# Reading an antibody interface on a Bradyrhizobium sensor histidine kinase

The starting design is an antibody Fv that rests its light chain on strands of a Bradyrhizobium sensor histidine kinase and its heavy chain on an adjoining loop.

Target: MRPIAIRVSCDEIAVKSSQAASVGLIVNELVTNAFKYAFPEGRPGVVEVEVRKRNEKVVITVRDDGIGCPTEAKSGLGTRLINLMVAQMQGGMTRAPMAQGCEVKVVVVIES

Starting design: VH: QVQLQQSDAELVKPGASVKISCKASGYTFTKYLMHWAKQKPEQGLEWIGYIGPSNGDTKYNEKFKGKATLTADKSSSTAYMQLNSLTSEDSAVYFCKRNGPVHWGQGTTLTVSS VL: DIQMTQSPASLSVSVGETVTITCRASENINYFLAWYQQKQGKSPQLLVYAADILEDGVPSRFSGSGSGTQYSLKINSLQSEDFGSYYCQHDYGSPWTFGGGTRLEIK

The predicted pose of the binder on its target:
């Protein structure tokens, strides 16, 4: 088995604890999805996580250098959970190809 | 110190082809997609397509399929766009653009003589 | 494909005025919208991303807003260096279409 490295860059975020927990769960599920799907057959790689807060929004970006974005939603329970949490926070999620791998972005609205 | 340096303005005849270059520096060329856009005077910007410099994968706006061909040379960190069968409708400024983080080239003016 | 309808196409205003430019998307783009400023003869420069987050170095007189299908860029207390063209672009998915642009001119 080859290692998968995680690199994290996060802003300081001052929000209600329930909202912080929701952001944390979204980040955790996005990273878990990258580990599950981006690096098949013991493929090594890197997952980069960025969390940026500006005013009443948090922008979460998870990038991998794996096999690319899924072409069809092979949704697991985690993907459906992410969509539900994001919708409850009046946000959205998109995927975009990288030159190698995939980038998932989530925007959610938080109370200040 | 990210830079996207595009080739000089071109003046060409109708029916000809042209190849516009975009040389990248200050970052890892193969990490990001290179996008291209067209801007005609008095008109907005149009997205042409992108190329993944690592593996050569491309995606095109349907409007530009057959008109534009995107390539990249990893060894020189340069992306290219070839435009074929030129007409006056192709006269425009063309930009290369890196996404995430955003950086634009300075633009290349193409004039197709009438 | 997602179409972006930007208005107004041009606007003649004086220094010190407040200006609002709008973009409407043909479908929900969930805040995935950027605003660019382009001065004559120059390449576009990013002002706002994610609908309302200012790019580093952009003056605070610029602000973005909106959700769903409707988005706006506001310039408070317009300065002489703010004249030029403005474009929105969604980044929700391919193709990444632009609005038609707004030319901001000195009255």
């Amino acid at each position: 088995m080859r290692p998968i490295a995680i690199r994290v860059s996060c802003d300081e975020i001052a929000v209600k604890s329930s909202q912080a927990a929701s952001v944390g769960l979204i980040v955790n599920e996005l990273v878990t999805n990258a580990f599950k799907y981006a690096f098949p057959e013991g493929r090594p790689g890197v997952v980069e996580v960025e969390v940026r807060k500006r005013n009443e929004k948090v922008v979460i970006t998870v990038r991998d250098d794996g096999i690319g974005c899924p072409t069809e939603a092979k949704s697991g329970l985690g993907t459906r959970l992410i969509n539900l949490m994001v919708a409850q926070m009046q946000g959205g999620m998109t995927r975009a190809p990288m030159a190698q791998g995939c980038e998932v972005k989530v925007v959610v609205v938080i109370e200040s | 110190q990210v830079q996207l340096q595009q080739s000089d303005a071109e003046l060409v005849k109708p029916g000809a082809s042209v190849k516009i270059s975009c040389k990248a520096s200050g970052y890892t060329f193969t990490k990001y997609l290179m996008h291209w856009a067209k801007q005609k005077p008095e008109q907005g910007l149009e997205w042409i397509g992108y190329i993944g410099p690592s593996n050569g994968d491309t995606k095109y706006n349907e409007k530009f399929k057959g008109k534009a061909t995107l390539t990249a040379d990893k060894s020189s960190s340069t992306a290219y766009m070839q435009l074929n069968s030129l007409t006056s409708e192709d006269s425009a400024v063309y930009f290369c653009k890196r996404n995430g983080p955003v950086h634009w080239g300075q633009g290349t003016t193409l004039t197709v003589s009438s | 494909d997602i179409q972006m309808t930007q208005s107004p196409a041009s606007l003649s205003v004086s220094v010190g005025e407040t200006v609002t430019i709008t973009c409407r998307a043909s479908e929900n783009i969930n805040y995935f919208l950027a605003w660019y400023q382009q001065k004559q003869g120059k390449s576009p420069q990013l002002l706002v991303y994610a609908a309302d987050i200012l790019e580093d170095g952009v003056p605070s007189r610029f602000s973005g807003s909106g959700s769903g299908t409707q988005y706006s860029l506001k310039i408070n207390s317009l300065q002489s260096e703010d004249f030029g063209s403005y474009y929105c672009q969604h980044d929700y998915g391919s193709p990444w279409t632009f609005g038609g642009g707004t030319r901001l001119e000195i009255k």

Binder residues carry H: (heavy) or L: (light), numbered sequentially along each chain. Unprefixed residues belong to the target.

H:Leu33 covers loop residues Pro97, Met98 and Ala99, with H:Tyr50 also against Pro97. L:Tyr31 and L:Phe32 lie around Val107, while L:Asp52 forms a salt bridge with Lys57. All structures and binding effects here are computational predictions, not measurements. Each mutant is compared with the parent sequence, the best design so far.

## L:Y92G

Q: Would the binder bind better or worse after L:Y92G?

A: Far worse, by prediction. In CDR-L3, L:Tyr92 leans on Thr94 and hydrogen-bonds to it through the backbone. With glycine, no reliable pose emerges, perhaps because the loop loses support and gains flexibility.

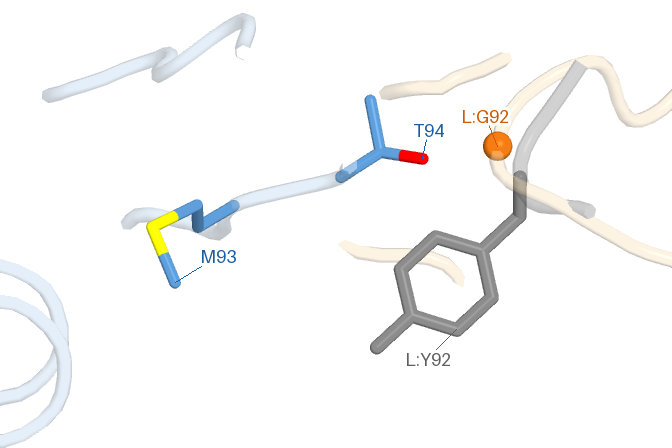
L:Y92G beside Met93 and Thr94, with the old side chain gray, the new orange and target residues blue. Here and below, any dashes link polar atoms that lie close in one sampled model; only those that persist from model to model count as bonds in the text.

## H:K31M

Q: If H:K31M were the only difference from the parent sequence, would binding remain the same?

A: No, it is predicted to decrease. H:Lys31 in CDR-H1 makes a salt bridge with Glu48. Methionine has similar reach but no charge, which may explain why its complex is uncertain.

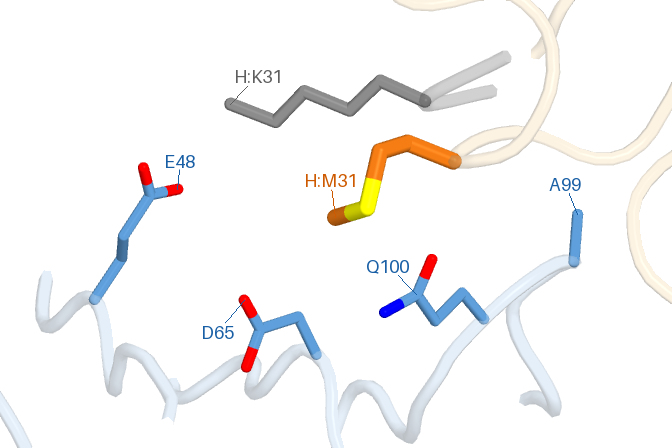
H:K31M with Glu48, Asp65, Ala99 and Gln100.

## H:G52R

Q: Is H:G52R enhancing, neutral or detrimental for affinity?

A: Strongly detrimental, as modelled. H:Gly52 in CDR-H2 just grazes Ala99. The arginine mutant cannot be placed reliably, suggesting little room for a long, charged side chain.

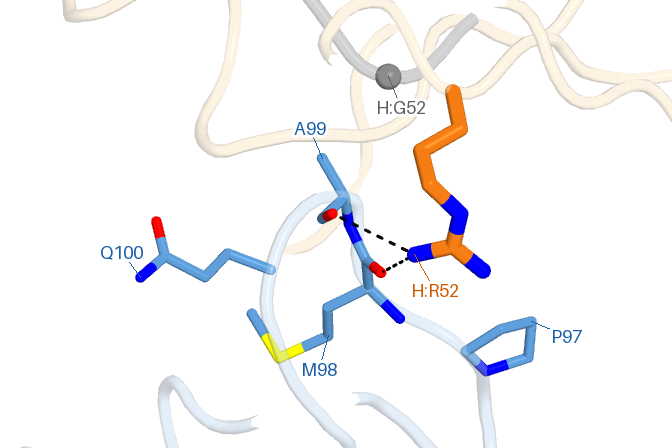
H:G52R beside the loop from Pro97 to Gln100.

## L:F32Y

Q: Does L:F32Y leave affinity intact?

A: No, predicted affinity drops sharply. L:Phe32 in CDR-L1 nestles among Gly92, Met93, Thr94, Lys105 and Val107. Tyrosine yields no convincing complex, possibly because its hydroxyl is crowded or costly to bury.

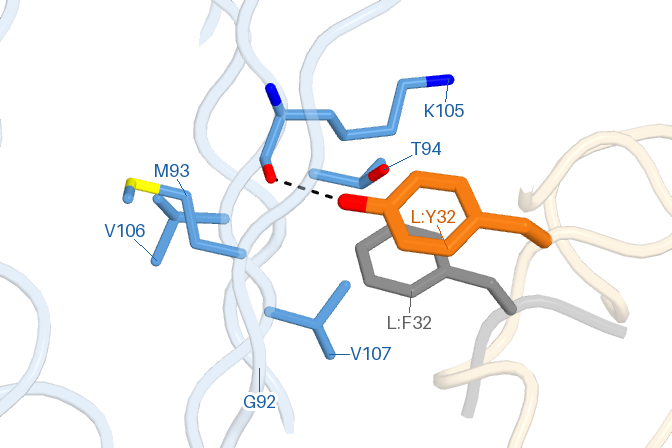
L:F32Y among Gly92, Thr94, Lys105 and Val107.

## L:L54R

Q: How does L:L54R affect the thermodynamic favourability of binding?

A: It is computed to be essentially unaffected. Neither side chain at this CDR-L2 position steadily touches the target. L:Tyr92 loses its packing against Thr94 at no apparent cost. The swap is not kept.

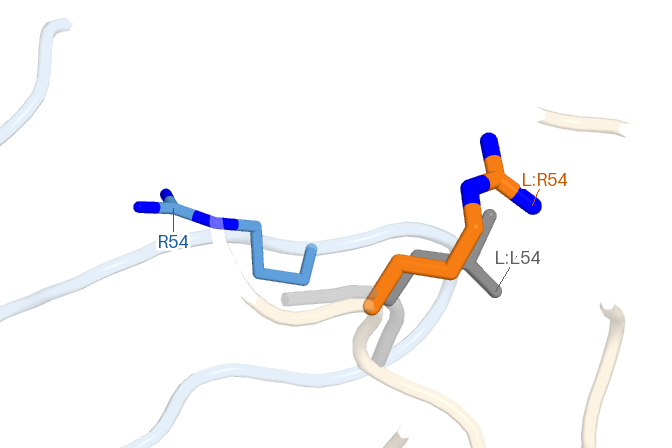
L:L54R with target Arg54.

## H:L33V

Q: Is the H:L33V mutant likely to gain or lose affinity?

A: It is expected to gain, and becomes the parent sequence. The shorter valine in CDR-H1 still covers Pro97, Met98 and Ala99. L:Trp96 now reaches Pro97, although L:Tyr92 stops packing against Thr94. A compact side chain may let the target loop settle closer.

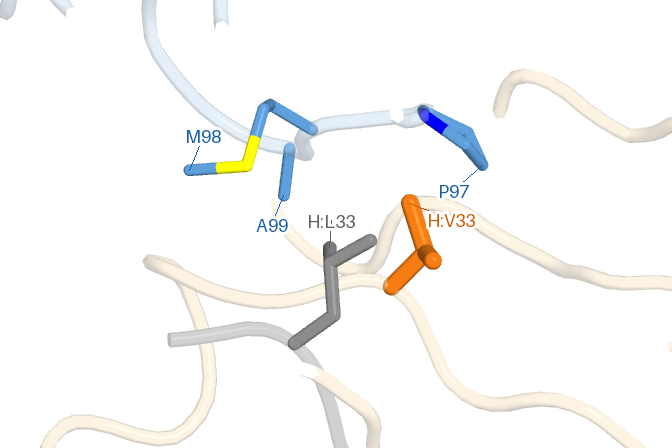
H:L33V against Pro97, Met98 and Ala99.

## L:I53T

Q: Would binding be better or worse after L:I53T?

A: Much worse, the prediction says. L:Ile53 in CDR-L2 rests against target Arg54. Threonine leaves the pose unresolved. Smaller and more polar, it probably offers less to the arginine's hydrocarbon stem.

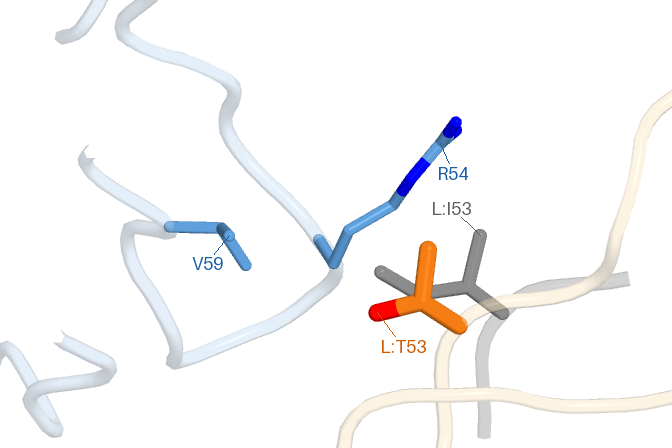
L:I53T near Arg54 and Val59.

## L:F32S

Q: With L:F32S as the only change, would binding stay the same?

A: No, it is predicted to fall steeply, with no dependable pose. Serine is presumably too small and polar to replace a ring spanning both the Thr94 and Val107 strands.

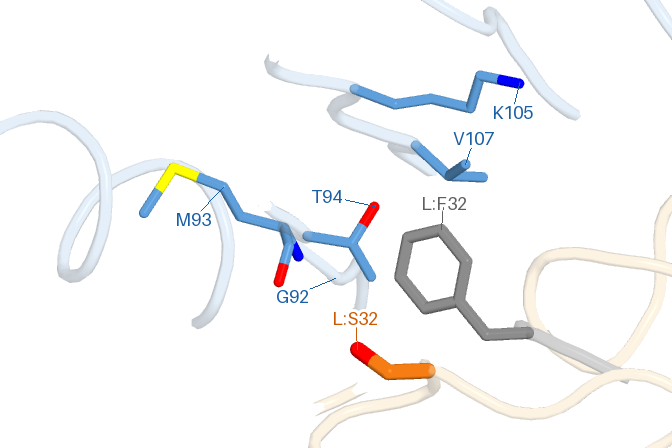
L:F32S with Gly92, Thr94, Lys105 and Val107.

## L:Y31F

Q: How would you classify L:Y31F: enhancing, neutral or detrimental?

A: Enhancing, by prediction, so it is carried forward. L:Tyr31 in CDR-L1 hydrogen-bonds to the Gln90 backbone in the starting design, but the parent sequence already lacks that bond. Phenylalanine keeps the contacts with Lys57, Val107 and Val109 and adds Gly91. Shedding a hydroxyl with no target partner may make the ring easier to bury.

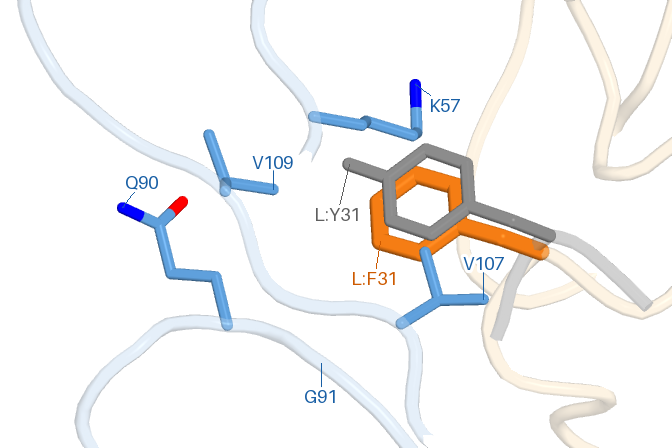
L:Y31F among Lys57, Gln90, Gly91, Val107 and Val109.

## L:F32V

Q: Does affinity survive L:F32V?

A: No, computed affinity drops heavily and the pose becomes uncertain. Valine is nonpolar but probably cannot cover the patch from Gly92 to Val107. Together with tyrosine and serine, it suggests that both shape and nonpolar character matter here.

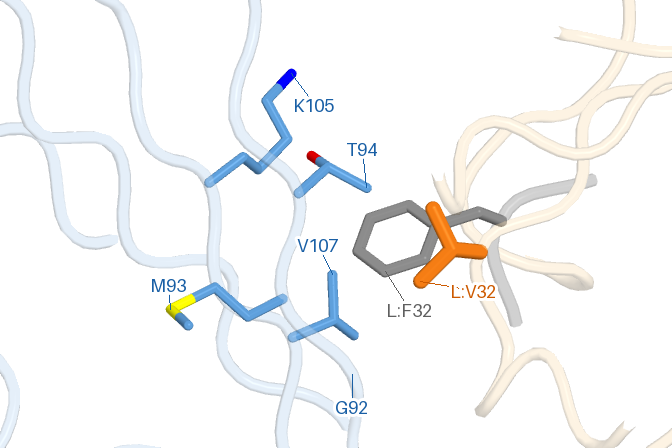
L:F32V facing Gly92, Thr94, Lys105 and Val107.

## L:N30Y

Q: What does L:N30Y do to the favourability of binding?

A: Little, as modelled, so the parent sequence stays. L:Asn30 in CDR-L1 touches Gly91 and Gly92, whereas tyrosine touches only Gly92. The larger ring apparently finds no extra surface to use.

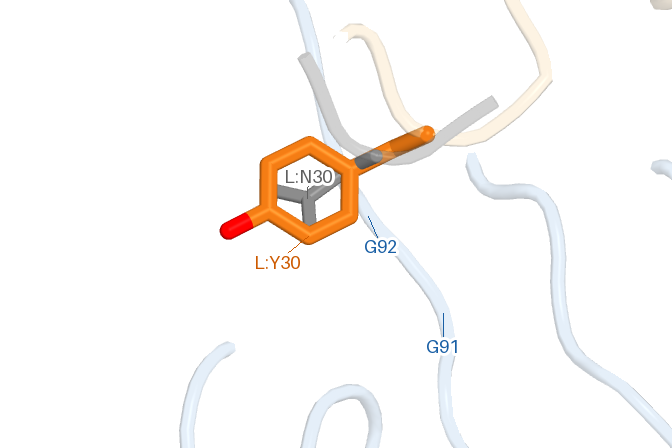
L:N30Y beside Gly91 and Gly92.

## L:Y49R

Q: Should the L:Y49R mutant gain or lose affinity?

A: It is expected to lose a great deal. Framework residue L:Tyr49 has no steady target contact. Arginine forms a salt bridge with Asp65 and hydrogen-bonds to the Pro44 and Asp65 backbones, but lies against the like-charged Arg43. These contacts belong to a different pose, so they cannot be counted as additions to the original interface.

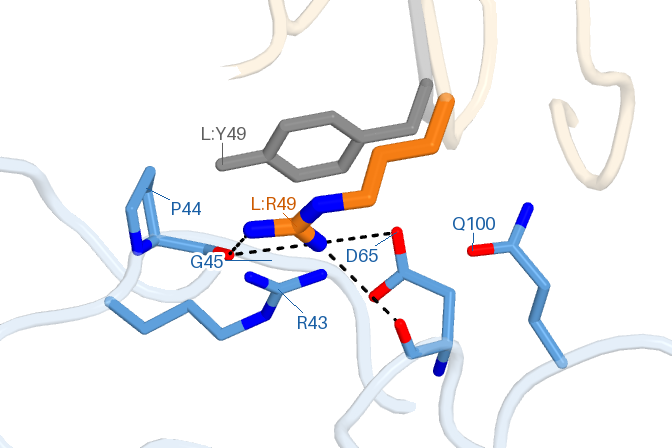
L:Y49R near Arg43, Pro44 and Asp65, with the old binder overlaid on the new pose.

## L:I53Q

Q: Would the antibody bind better or worse with L:I53Q?

A: Far worse, as computed, and without a trustworthy pose. Glutamine is longer than threonine yet fares similarly, suggesting that packing against Arg54 depends on isoleucine's nonpolar bulk.

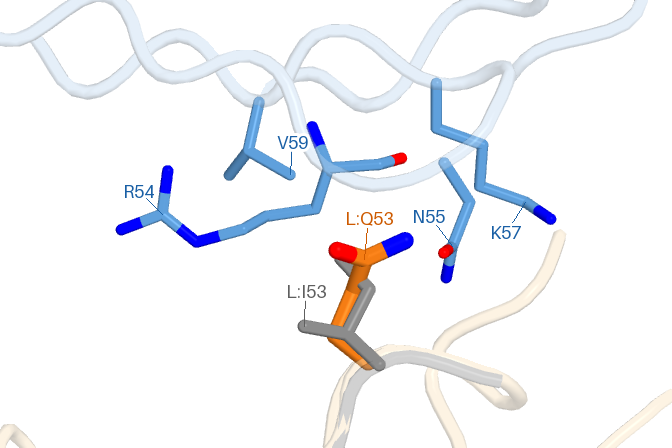
L:I53Q overlaid on the earlier pose, near Arg54, Asn55, Lys57 and Val59.

## L:A50I

Q: If only L:A50I changed, would binding remain the same?

A: No, it is predicted to increase greatly, and the swap is kept. L:Ala50 in CDR-L2 merely brushes Lys57, while isoleucine reaches Val59 and Val107. Filling space over these nonpolar strand residues plausibly outweighs a new, close approach of two negative charges, L:Asp52 and Glu56.

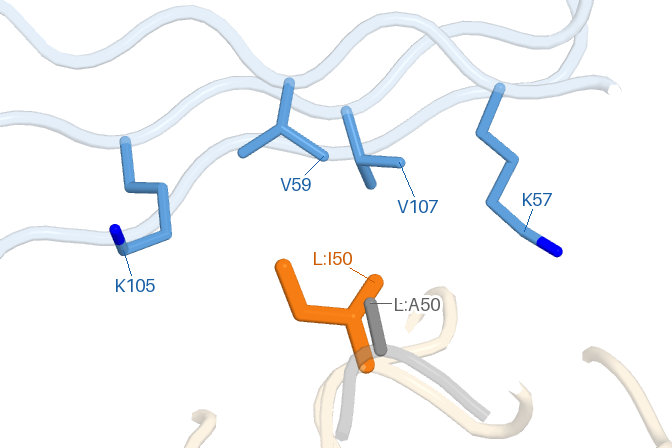
L:A50I with Lys57, Val59, Lys105 and Val107.

## H:T30I

Q: Does H:T30I count as enhancing, neutral or detrimental?

A: Neutral in the prediction, and it is not adopted. Either residue at this CDR-H1 position only skims Ala99 and Gln100. H:Lys31 gains a backbone hydrogen bond with Gln100 and H:Tyr32 meets Met98, but the contacts do not explain why no benefit follows.

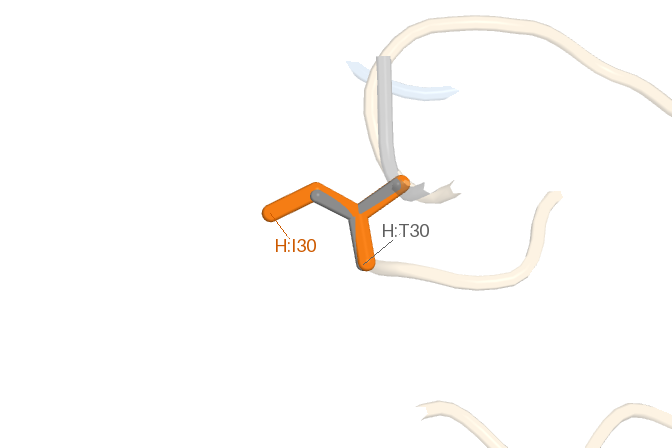
H:T30I, with no target residue near enough to draw.

## H:V33Q

Q: Is affinity preserved after H:V33Q?

A: No, modelled affinity falls sharply. Glutamine still touches Pro97 and Met98 and hydrogen-bonds to the Pro97 backbone, but gives up Ala99. L:Trp96 leaves Pro97, and H:Ser54 loses its hydrogen bond to the Ala99 backbone.

New contacts pair H:Lys31 with Glu48, H:Tyr32 with Met98 and H:Pro53 with Ala99. They apparently cannot compensate for the losses and the likely cost of burying an amide.

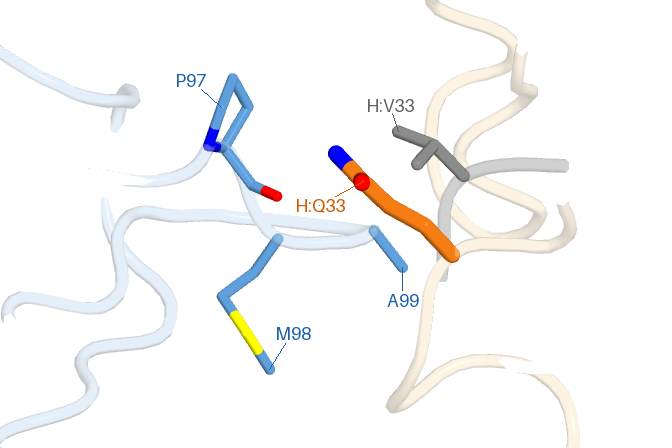
H:V33Q against Pro97, Met98 and Ala99.

## H:L33V + L:Y31F + L:A50I

The best design carries these three swaps and is predicted to bind far better than the start, with a confidently modelled interface.

Final design: VH: QVQLQQSDAELVKPGASVKISCKASGYTFTKYVMHWAKQKPEQGLEWIGYIGPSNGDTKYNEKFKGKATLTADKSSSTAYMQLNSLTSEDSAVYFCKRNGPVHWGQGTTLTVSS VL: DIQMTQSPASLSVSVGETVTITCRASENINFFLAWYQQKQGKSPQLLVYIADILEDGVPSRFSGSGSGTQYSLKINSLQSEDFGSYYCQHDYGSPWTFGGGTRLEIK

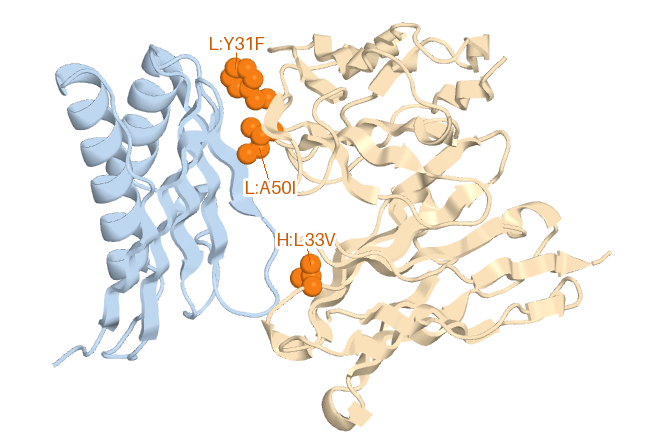
The final complex, target pale blue and binder pale orange, with the side chains from H:L33V + L:Y31F + L:A50I as orange spheres.

On the target's strands, the predictions favour nonpolar coverage: L:Phe31 over Val107 and Val109, L:Phe32 between Thr94 and Val107, L:Ile50 on Val59 and Val107, and L:Ile53 against Arg54. On the Pro97 loop, they favour compact H:Val33, flanked by H:Tyr50 and L:Trp96, with H:Gly52 left small.

Polar contacts complete the modelled interface. L:Asp52 pairs with Lys57 and Asn55, the L:Tyr92 backbone bonds to Thr94, and H:Lys31 and H:Ser54 bond to the Ala99 backbone.

The predictions argue against shrinking or hydroxylating L:Phe32, polar replacements for L:Ile53 or H:Val33, arginine at H:Gly52 or L:Tyr49, glycine at L:Tyr92 and methionine at H:Lys31. They reward added bulk where it reaches nonpolar strand residues and are indifferent to the swaps tried at the interface's fringe.